The binder covered a patch on the Por secretion system C-terminal sorting domain-containing protein from Chryseolinea. The patch joined a largely hydrophobic strand surface, edged with basic side chains, to a neighbouring loop with exposed backbone groups.

Target sequence: MKPVIYPNPADEFIRIDNSNLCINLYTALGHEVPIVVTPRSDGQYMQVRHLPEGMYFIRTNDHENIALQKVIVLHDR

Starting antibody Fv: VH: QVQLQQSGAELSKPGASVKMSCKASGYNFAVYFMHWIKQRPGQGLEWIGYIIAEIDFTEYNQNFKDKATLTADKSSSTAYMELSSLTSEDSAVYYCARLDPKDDYWGQGTTLTVSS VL: DIQLTQSPSSLAVSAGDNVTMSCKSSQSLYHSALKQNMLAWYQQKPGQSPKLLIYWASTRASGVPDRFTGSGSGTDFTLTISRVQVEDLAIYYCHQSYGKLTFGGGTKLEIK

Modelled complex:
Amino acid sequence: MKPVIYPNPADEFIRIDNSNLCINLYTALGHEVPIVVTPRSDGQYMQVRHLPEGMYFIRTNDHENIALQKVIVLHDR
Amino acid sequence: QVQLQQSGAELSKPGASVKMSCKASGYNFAVYFMHWIKQRPGQGLEWIGYIIAEIDFTEYNQNFKDKATLTADKSSSTAYMELSSLTSEDSAVYYCARLDPKDDYWGQGTTLTVSS
Amino acid sequence: DIQLTQSPSSLAVSAGDNVTMSCKSSQSLYHSALKQNMLAWYQQKPGQSPKLLIYWASTRASGVPDRFTGSGSGTDFTLTISRVQVEDLAIYYCHQSYGKLTFGGGTKLEIK
């Protein structure tokens, strides 16, 4: 079962509804991006404000399931 | 252990098509990027594109959009590349590769020779 | 597309020498949001697939001897091999991942 990830598109952060996941972020070109993740009571928050607009892929691993999901970073101007 | 095993050498004529394979083992194939890279002698390495089998997503170098078609079969953990309308410029070694930021895994390469 | 120009195209040295090779990018590879130079170095020995040596311009991949040193930022990057050994005979490619992936033309290292 893959985690719920929102908002999508994202501007400032992406919330992941599971606090025990290993998270990797990839650009549309397949290269891993260093991430900053802040755990909170309602999930993990990954900051994306600093990332260029575009398509990204999030891989999540809870040691039983690995999932990969597409996300769009889009900033208000 | 991550292993990528590619199909054997190909000899083709101009105008034909060829489909080569890359079988992955030792990891969850579908949730990683599978890249394809072309190497002509003396011309270095050229990125063709990638596929993510889990979501059936492909991205191509624009130079290869009308040349290469990337597909995958999740059940056999195998990626495929089809090259169409072959010319002598397509003669090269073709690699499949999983390119993680800190590690890389390469197939052994498939040699394609296009001759008249 | 981002072009990478490597120099020299080839060089020949004696075992024990230090060598330096250059990779110049048509645009900066420093990604300010990621705080990394998106430049890697690959080694390809005769008859073998490429192998990652250096990522993020200066970080050695696992198992790579410390005689391989990457340096530089922005548009200018250097690979230095100290005390070159016979097994270092290879072609060395730079590779960028700031934009769509491209590789340099390679520098062939020969041991005389």

Residues are numbered sequentially along each chain, not by an antibody scheme. All structures and outcomes here were computed, and none came from an assay. Each candidate was built on the best design so far, the incumbent, and compared with it.

## Candidate 1

The swaps were heavy Tyr32→Asn, heavy Glu59→Arg and light Tyr98→Pro. Heavy Tyr32 had rested against target Arg59, light Tyr98 had grazed target Leu29, and heavy Glu59 had no regular partner.

This was likely a poorer binder than the incumbent, by prediction. No reliable pose emerged. Losing the ring beside the arginine, or straining CDR-L3 with proline, may have contributed.

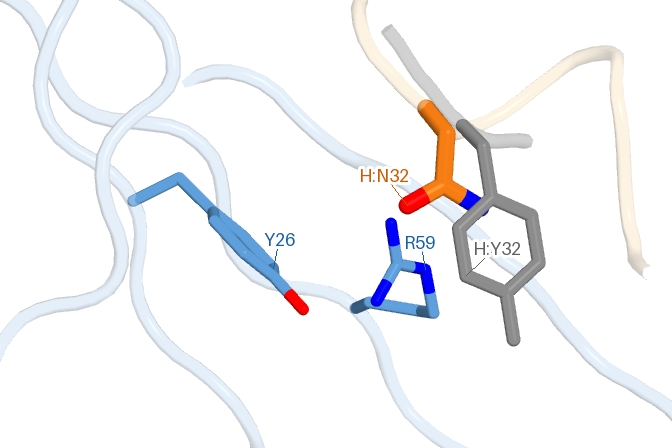
Heavy Tyr32→Asn, laid onto the earlier pose near target Tyr26 and Arg59, with the old side chain gray, the new orange and the target blue. These views use one predicted model apiece and draw its polar contacts as dashes; the text goes by what most predictions agree on, which may be fewer bonds.

## Candidate 2

Heavy Tyr32→Phe, at target Arg59, came with heavy Ile52→Pro and Ile55→Tyr. Both isoleucines had packed against target Phe57 and Leu68.

The complex was expected to be less stable. Its geometry was uncertain, but proline and a bulky ring could each have distorted the CDR-H2 contact.

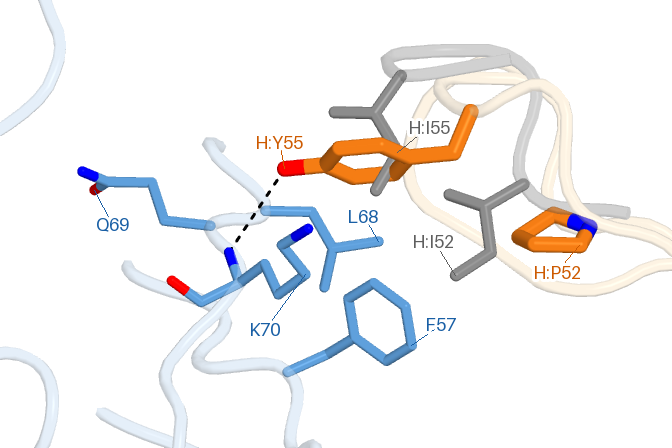
Heavy Ile55→Tyr and Ile52→Pro, with target Phe57, Leu68, Gln69 and Lys70.

## Candidate 3

Heavy Tyr32→Arg changed the neighbour of target Arg59, while heavy Phe57→Leu replaced a ring lying on target Met55 and Phe57.

The predicted interface became weaker. The binder could not be placed with confidence; repulsion between the arginines was one possible cause.

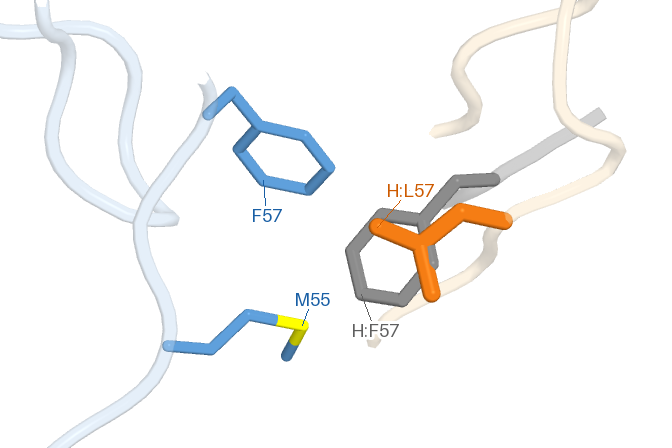
Heavy Phe57→Leu, with target Met55 and Phe57.

## Candidate 4

Heavy Asn28→Asp altered a glancing contact with target Ile66, and heavy Ile52→Val shortened a side chain touching target Phe57 and Leu68.

Predicted binding was worse, with no dependable pose. Valine may have underfilled the space, though the new charge could also have mattered.

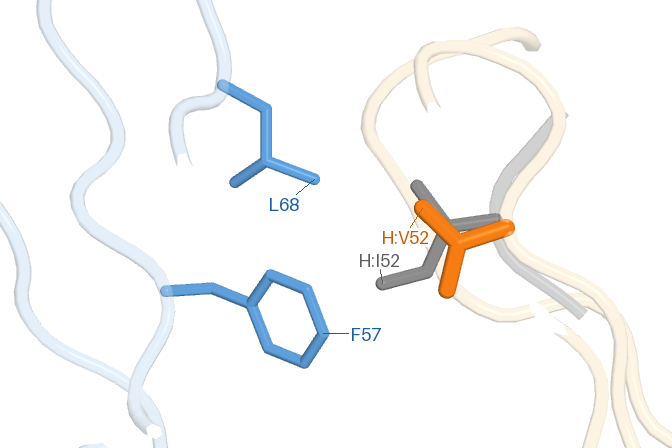
Heavy Ile52→Val, with target Phe57 and Leu68.

## Candidate 5

Heavy Tyr32→Leu replaced the ring at target Arg59, and heavy Leu99→Phe enlarged a residue skimming target Gly30.

The binder was predicted to bind about as well as before, and the incumbent stayed. Neither new residue held a contact. Heavy Val31 lost its backbone hydrogen bond to target Arg59, while heavy Phe33 gained packing on target Leu29, so losses and gains perhaps cancelled.

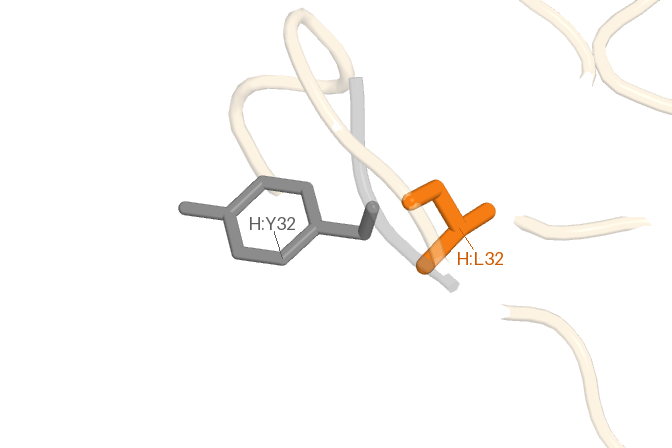
Heavy Tyr32→Leu, with the old binder laid onto the new pose and no target residue close enough to draw.

## Candidate 6

Heavy Asn28→Thr, at the fringe by target Ile66, accompanied heavy Phe57→Gln, over target Met55 and Phe57.

With these swaps the modelled complex was tighter, and it became the incumbent. Heavy Thr28 remained marginal, heavy Gln57 kept only target Phe57, and light Ser97 lost a hydrogen bond to target His31. These contacts did not explain the gain.

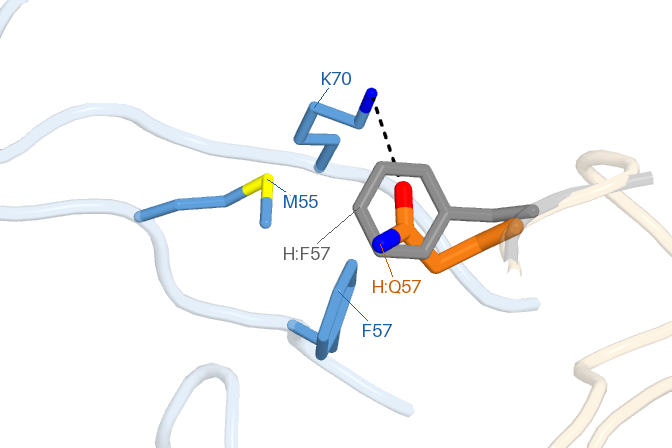
Heavy Phe57→Gln, with target Met55, Phe57 and Lys70.

## Candidate 7

The swaps were heavy Phe33→His, heavy Ile55→Val and light Leu34→Val. The old residues had packed, respectively, on target Tyr26, Gly30 and Phe57; Phe57 and Leu68; and Val33 and Pro34.

Prediction made this a likely better binder, and all three were kept. Heavy His33 hydrogen-bonded to the backbone of target Ala28 and Gly30 while packing on Leu29, Gly30 and Phe57. Heavy Val55 retained target Phe57, and light Val34 merely brushed the loop. Heavy Glu54 gained a salt bridge to target Lys2, and heavy Tyr32 replaced heavy Val31 as hydrogen-bond partner of target Arg59. A polar ring plausibly suited the exposed backbone, although its share was not isolated.

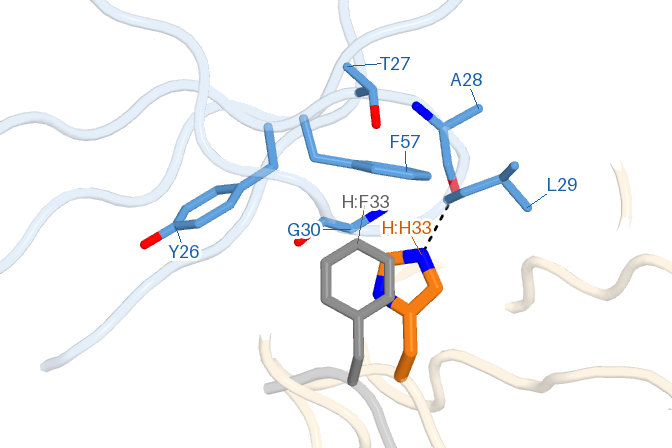
Heavy Phe33→His, with target Tyr26 through Gly30 and Phe57.

## Candidate 8

Heavy Tyr32→Asp removed a ring that packed and hydrogen-bonded with target Arg59. Heavy Pro101→Val and light Lys100→Arg changed faint contacts with target Gly30 through Glu32 and with Leu29, respectively.

The complex was expected to be less stable. Heavy Val101 packed on target His31 and light Arg100 stayed peripheral, but heavy Asp32 found no steady partner. Despite its complementary charge, it may have been too short.

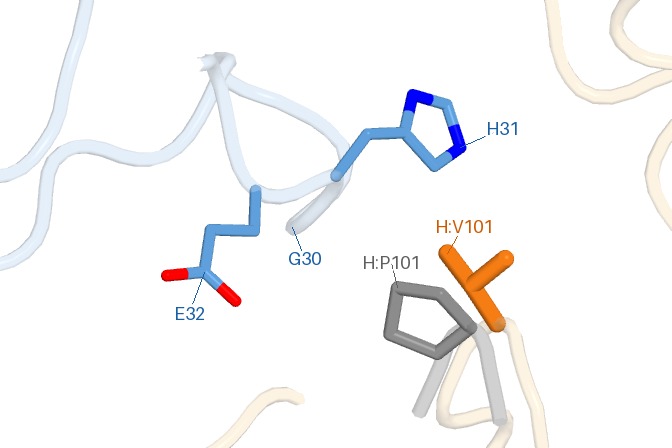
Heavy Pro101→Val, with target Gly30, His31 and Glu32.

## Candidate 9

Heavy Tyr50→Phe changed a residue that hydrogen-bonded to target Ala28's backbone and packed on Leu29. Heavy Glu54→Pro replaced one that paired with target Lys2 and touched Leu68.

The predicted interface became far weaker, without a trustworthy pose. Both polar links were chemically impossible now, and proline may also have bent CDR-H2.

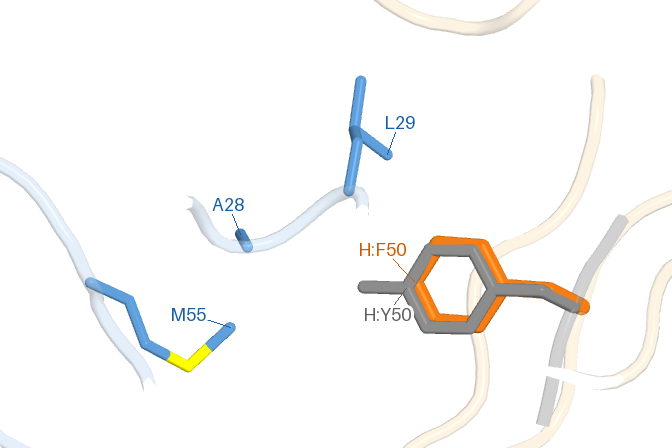
Heavy Tyr50→Phe, with target Ala28, Leu29 and Met55.

## Candidate 10

Heavy Thr28→Arg and light Tyr98→Lys put positive charges at positions that had grazed target Ile66 and Leu29, respectively.

Computed binding was worse. Heavy Arg28 hydrogen-bonded to target Ile66's backbone and light Lys98 remained marginal, while heavy Tyr32 lost its hydrogen bond to target Arg59. The new peripheral bond apparently could not offset the other changes.

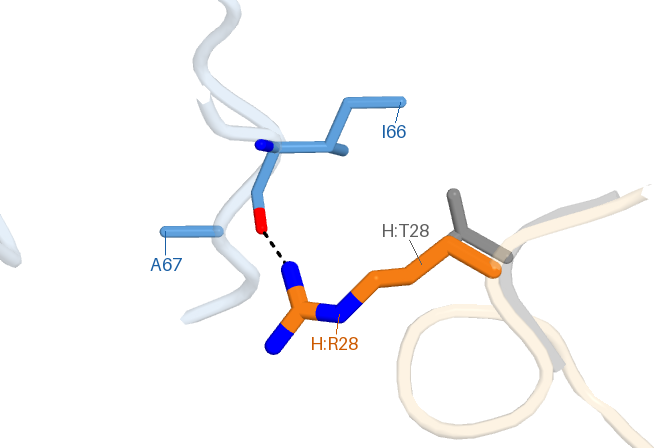
Heavy Thr28→Arg, with target Ile66 and Ala67.

## Candidate 11

Heavy Pro101→Gln and light Lys100→Ala replaced residues with only fleeting contacts, the first with target Gly30 through Glu32, the second with Leu29.

The binder ended up with better predicted binding and took over as incumbent. Heavy Gln101 packed on target His31, while light Ala100 still hardly met the target. Valine had made that same histidine contact in candidate 8, so glutamine's polarity or the lysine's removal may also have helped.

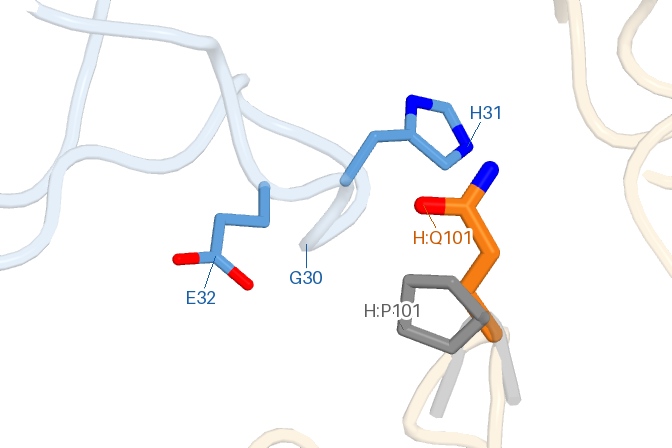
Heavy Pro101→Gln, with target Gly30, His31 and Glu32.

## Candidate 12

This combined heavy Tyr32→Asp, His33→Phe and Gln57→Tyr. The tyrosine had touched target Arg59, and the histidine had bonded to the target loop's backbone. The glutamine by now packed on target Met55 and Phe57 and hydrogen-bonded to Lys70.

The modelled complex was much weaker. Heavy Phe33 and Tyr57 still packed but made none of those hydrogen bonds, and heavy Asp32 scarcely reached target Arg59. Packing alone seemed a poor substitute for the polar contacts.

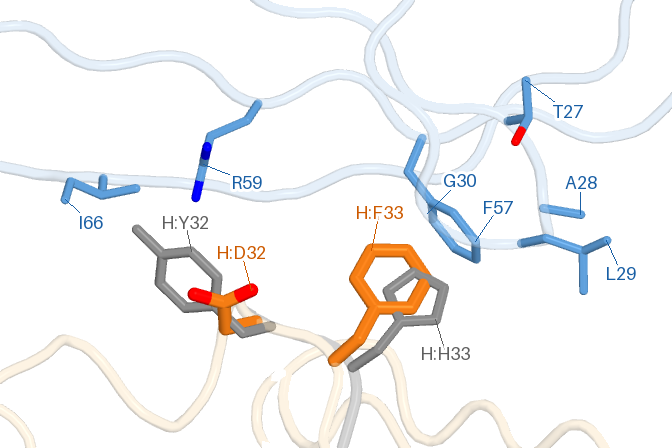
Heavy His33→Phe and Tyr32→Asp, with target Thr27 through Gly30, Phe57, Arg59 and Ile66.

## Candidate 13

Heavy Ile52→Gly came with light Ser97→Ala and Tyr98→Glu. The isoleucine had packed on target Phe57, the serine had hydrogen-bonded to target His31 through side chain and backbone, and the tyrosine had brushed target Leu29.

This was predicted to be a far poorer binder, with no credible pose. Removing both a hydrophobic side chain and a bonding hydroxyl probably undermined separate parts of the interface.

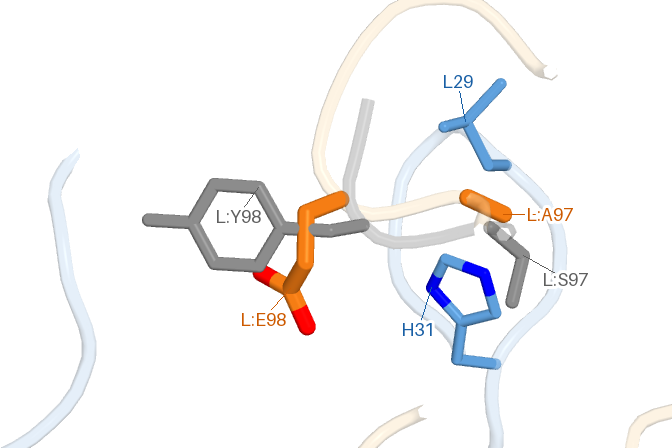
Light Ser97→Ala and Tyr98→Glu, laid onto the earlier pose beside target Leu29 and His31.

## Candidate 14

The swaps were heavy Tyr32→Leu, at target Arg59; light Ala33→Met, at target Pro52; and light Gly99→Thr, just touching target Leu29.

The complex was expected to be less stable. Yet light Met33 spread across target Thr27, Val33, Leu51, Pro52 and Tyr56. Heavy Leu32 and light Thr99 made only slight contact. Leucine had been tolerated in candidate 5, so the contacts left the cause unclear; lost glycine flexibility was one possibility.

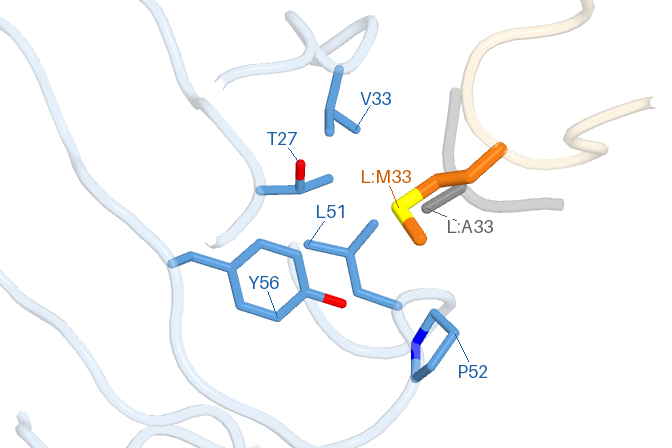
Light Ala33→Met, with target Thr27, Val33, Leu51, Pro52 and Tyr56.

## Candidate 15

Heavy Tyr32→Glu, Ile52→Trp and Glu54→Asp were combined. The old residues had packed on target Arg59, packed on target Phe57, and loosely approached target Lys2 and Leu68, respectively.

The predicted interface became far weaker. Heavy Trp52 reached target Ala28, Phe57 and Leu68, heavy Asp54 touched Leu68, and heavy Glu32 held nothing. Heavy His33 lost target Phe57 and its bond to Gly30, suggesting that tryptophan had crowded it.

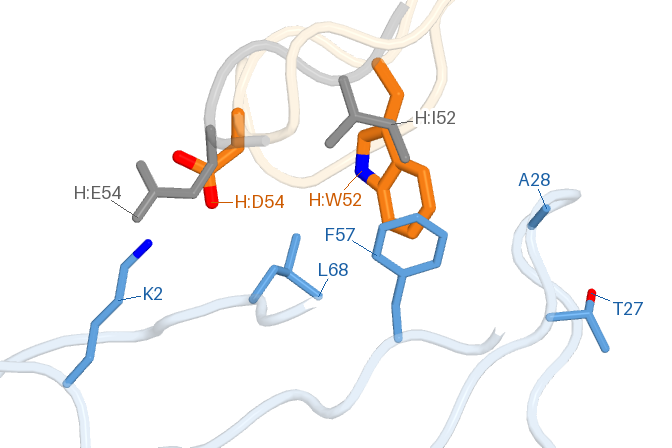
Heavy Ile52→Trp and Glu54→Asp, with target Lys2, Thr27, Ala28, Phe57 and Leu68.

## Candidate 16

Heavy Tyr50→Lys and Gln57→Phe replaced the hydrogen-bond partners of target Ala28 and Lys70, which had also packed on target Leu29 and on Met55 and Phe57, respectively.

Predicted binding was far worse, and the pose was unresolved. Phenylalanine at heavy 57 had supported a pose in the starting design, so suspicion fell more on the loss of heavy Tyr50.

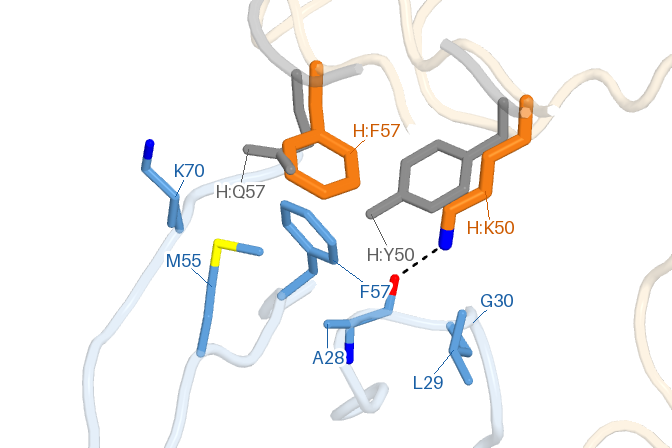
Heavy Gln57→Phe and Tyr50→Lys, with target Ala28 through Gly30, Met55, Phe57 and Lys70.

## Candidate 17

Heavy Ile52→Leu, light Ala33→Asp and light Leu101→Tyr changed residues packed against target Phe57, Pro52 and Leu29, respectively.

The binder ended up far worse in predicted binding, with no convincing placement. Altered shape or a charge against a nonpolar surface could have been responsible.

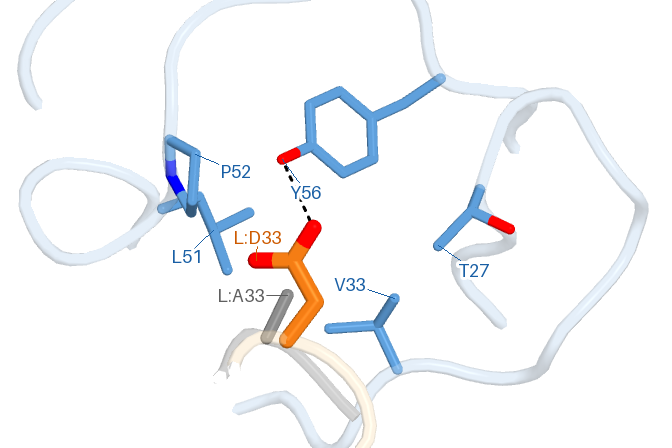
Light Ala33→Asp, with target Thr27, Val33, Leu51, Pro52 and Tyr56.

## Candidate 18

Heavy Tyr32→Phe and Gln101→Asp changed residues packed on target Arg59 and His31, respectively. Light Gln36→Lys changed one with no lasting contact.

The modelled complex was tighter, and all three swaps were retained. Heavy Phe32 still packed on target Arg59, suggesting that the hydroxyl was dispensable, and light Lys36 stayed out of contact. Heavy Asp101 kept its packing and hydrogen-bonded to target His31 and the backbone of Glu32, the most plausible source of the gain.

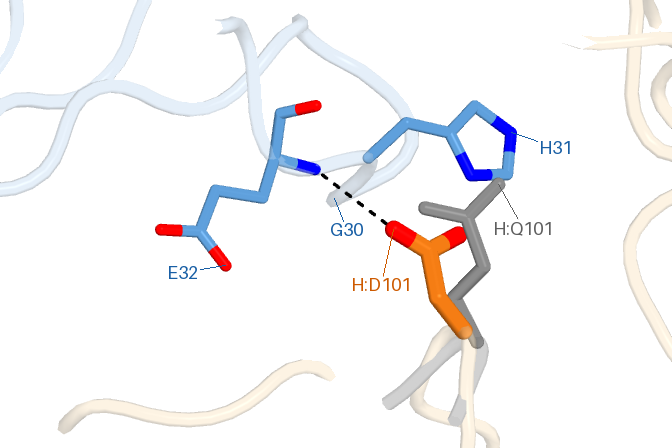
Heavy Gln101→Asp, with target Gly30, His31 and Glu32.

## The resulting design

Candidate 18 was the best overall, with a confidently modelled interface and far better predicted binding than the start. It carried heavy Asn28→Thr, Tyr32→Phe, Phe33→His, Ile55→Val, Phe57→Gln and Pro101→Asp, plus light Leu34→Val, Gln36→Lys and Lys100→Ala.

Final sequence: VH: QVQLQQSGAELSKPGASVKMSCKASGYTFAVFHMHWIKQRPGQGLEWIGYIIAEVDQTEYNQNFKDKATLTADKSSSTAYMELSSLTSEDSAVYYCARLDDKDDYWGQGTTLTVSS VL: DIQLTQSPSSLAVSAGDNVTMSCKSSQSLYHSAVKKNMLAWYQQKPGQSPKLLIYWASTRASGVPDRFTGSGSGTDFTLTISRVQVEDLAIYYCHQSYGALTFGGGTKLEIK

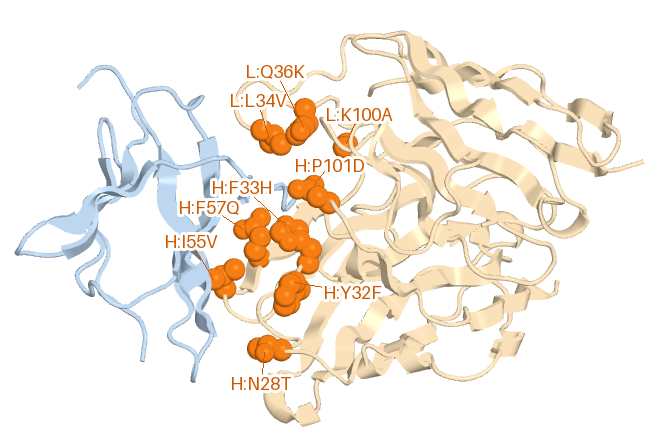
The final complex, with the target pale blue, the binder pale orange and side chains differing from the start as orange spheres.

## What the target wanted

No swap was tested alone, so these preferences remain inferences. Along the target loop, the predictions favored polar partners: heavy His33 and Tyr50 for the Ala28 backbone, and heavy Asp101 and light Ser97 for His31. Light Leu101 helped cover target Leu29, and a small light Ala33 sufficed at target Pro52.

On the strands, they favored compact hydrophobic residues, with heavy Ile52 and Val55 on target Phe57 and heavy Val31 on target Ile66 and Leu68. The basic rim suited an aromatic ring at heavy 32 for target Arg59, heavy Glu54 for target Lys2 and heavy Gln57 for target Lys70.

Every candidate that replaced heavy Tyr50 or Ile52, or charged heavy 32, fared worse, as did those changing light Ala33 or Tyr98. The predictions favored leaving such swaps aside, and avoiding extra bulk or hydrophobic contact that came at the expense of hydrogen bonds to the loop.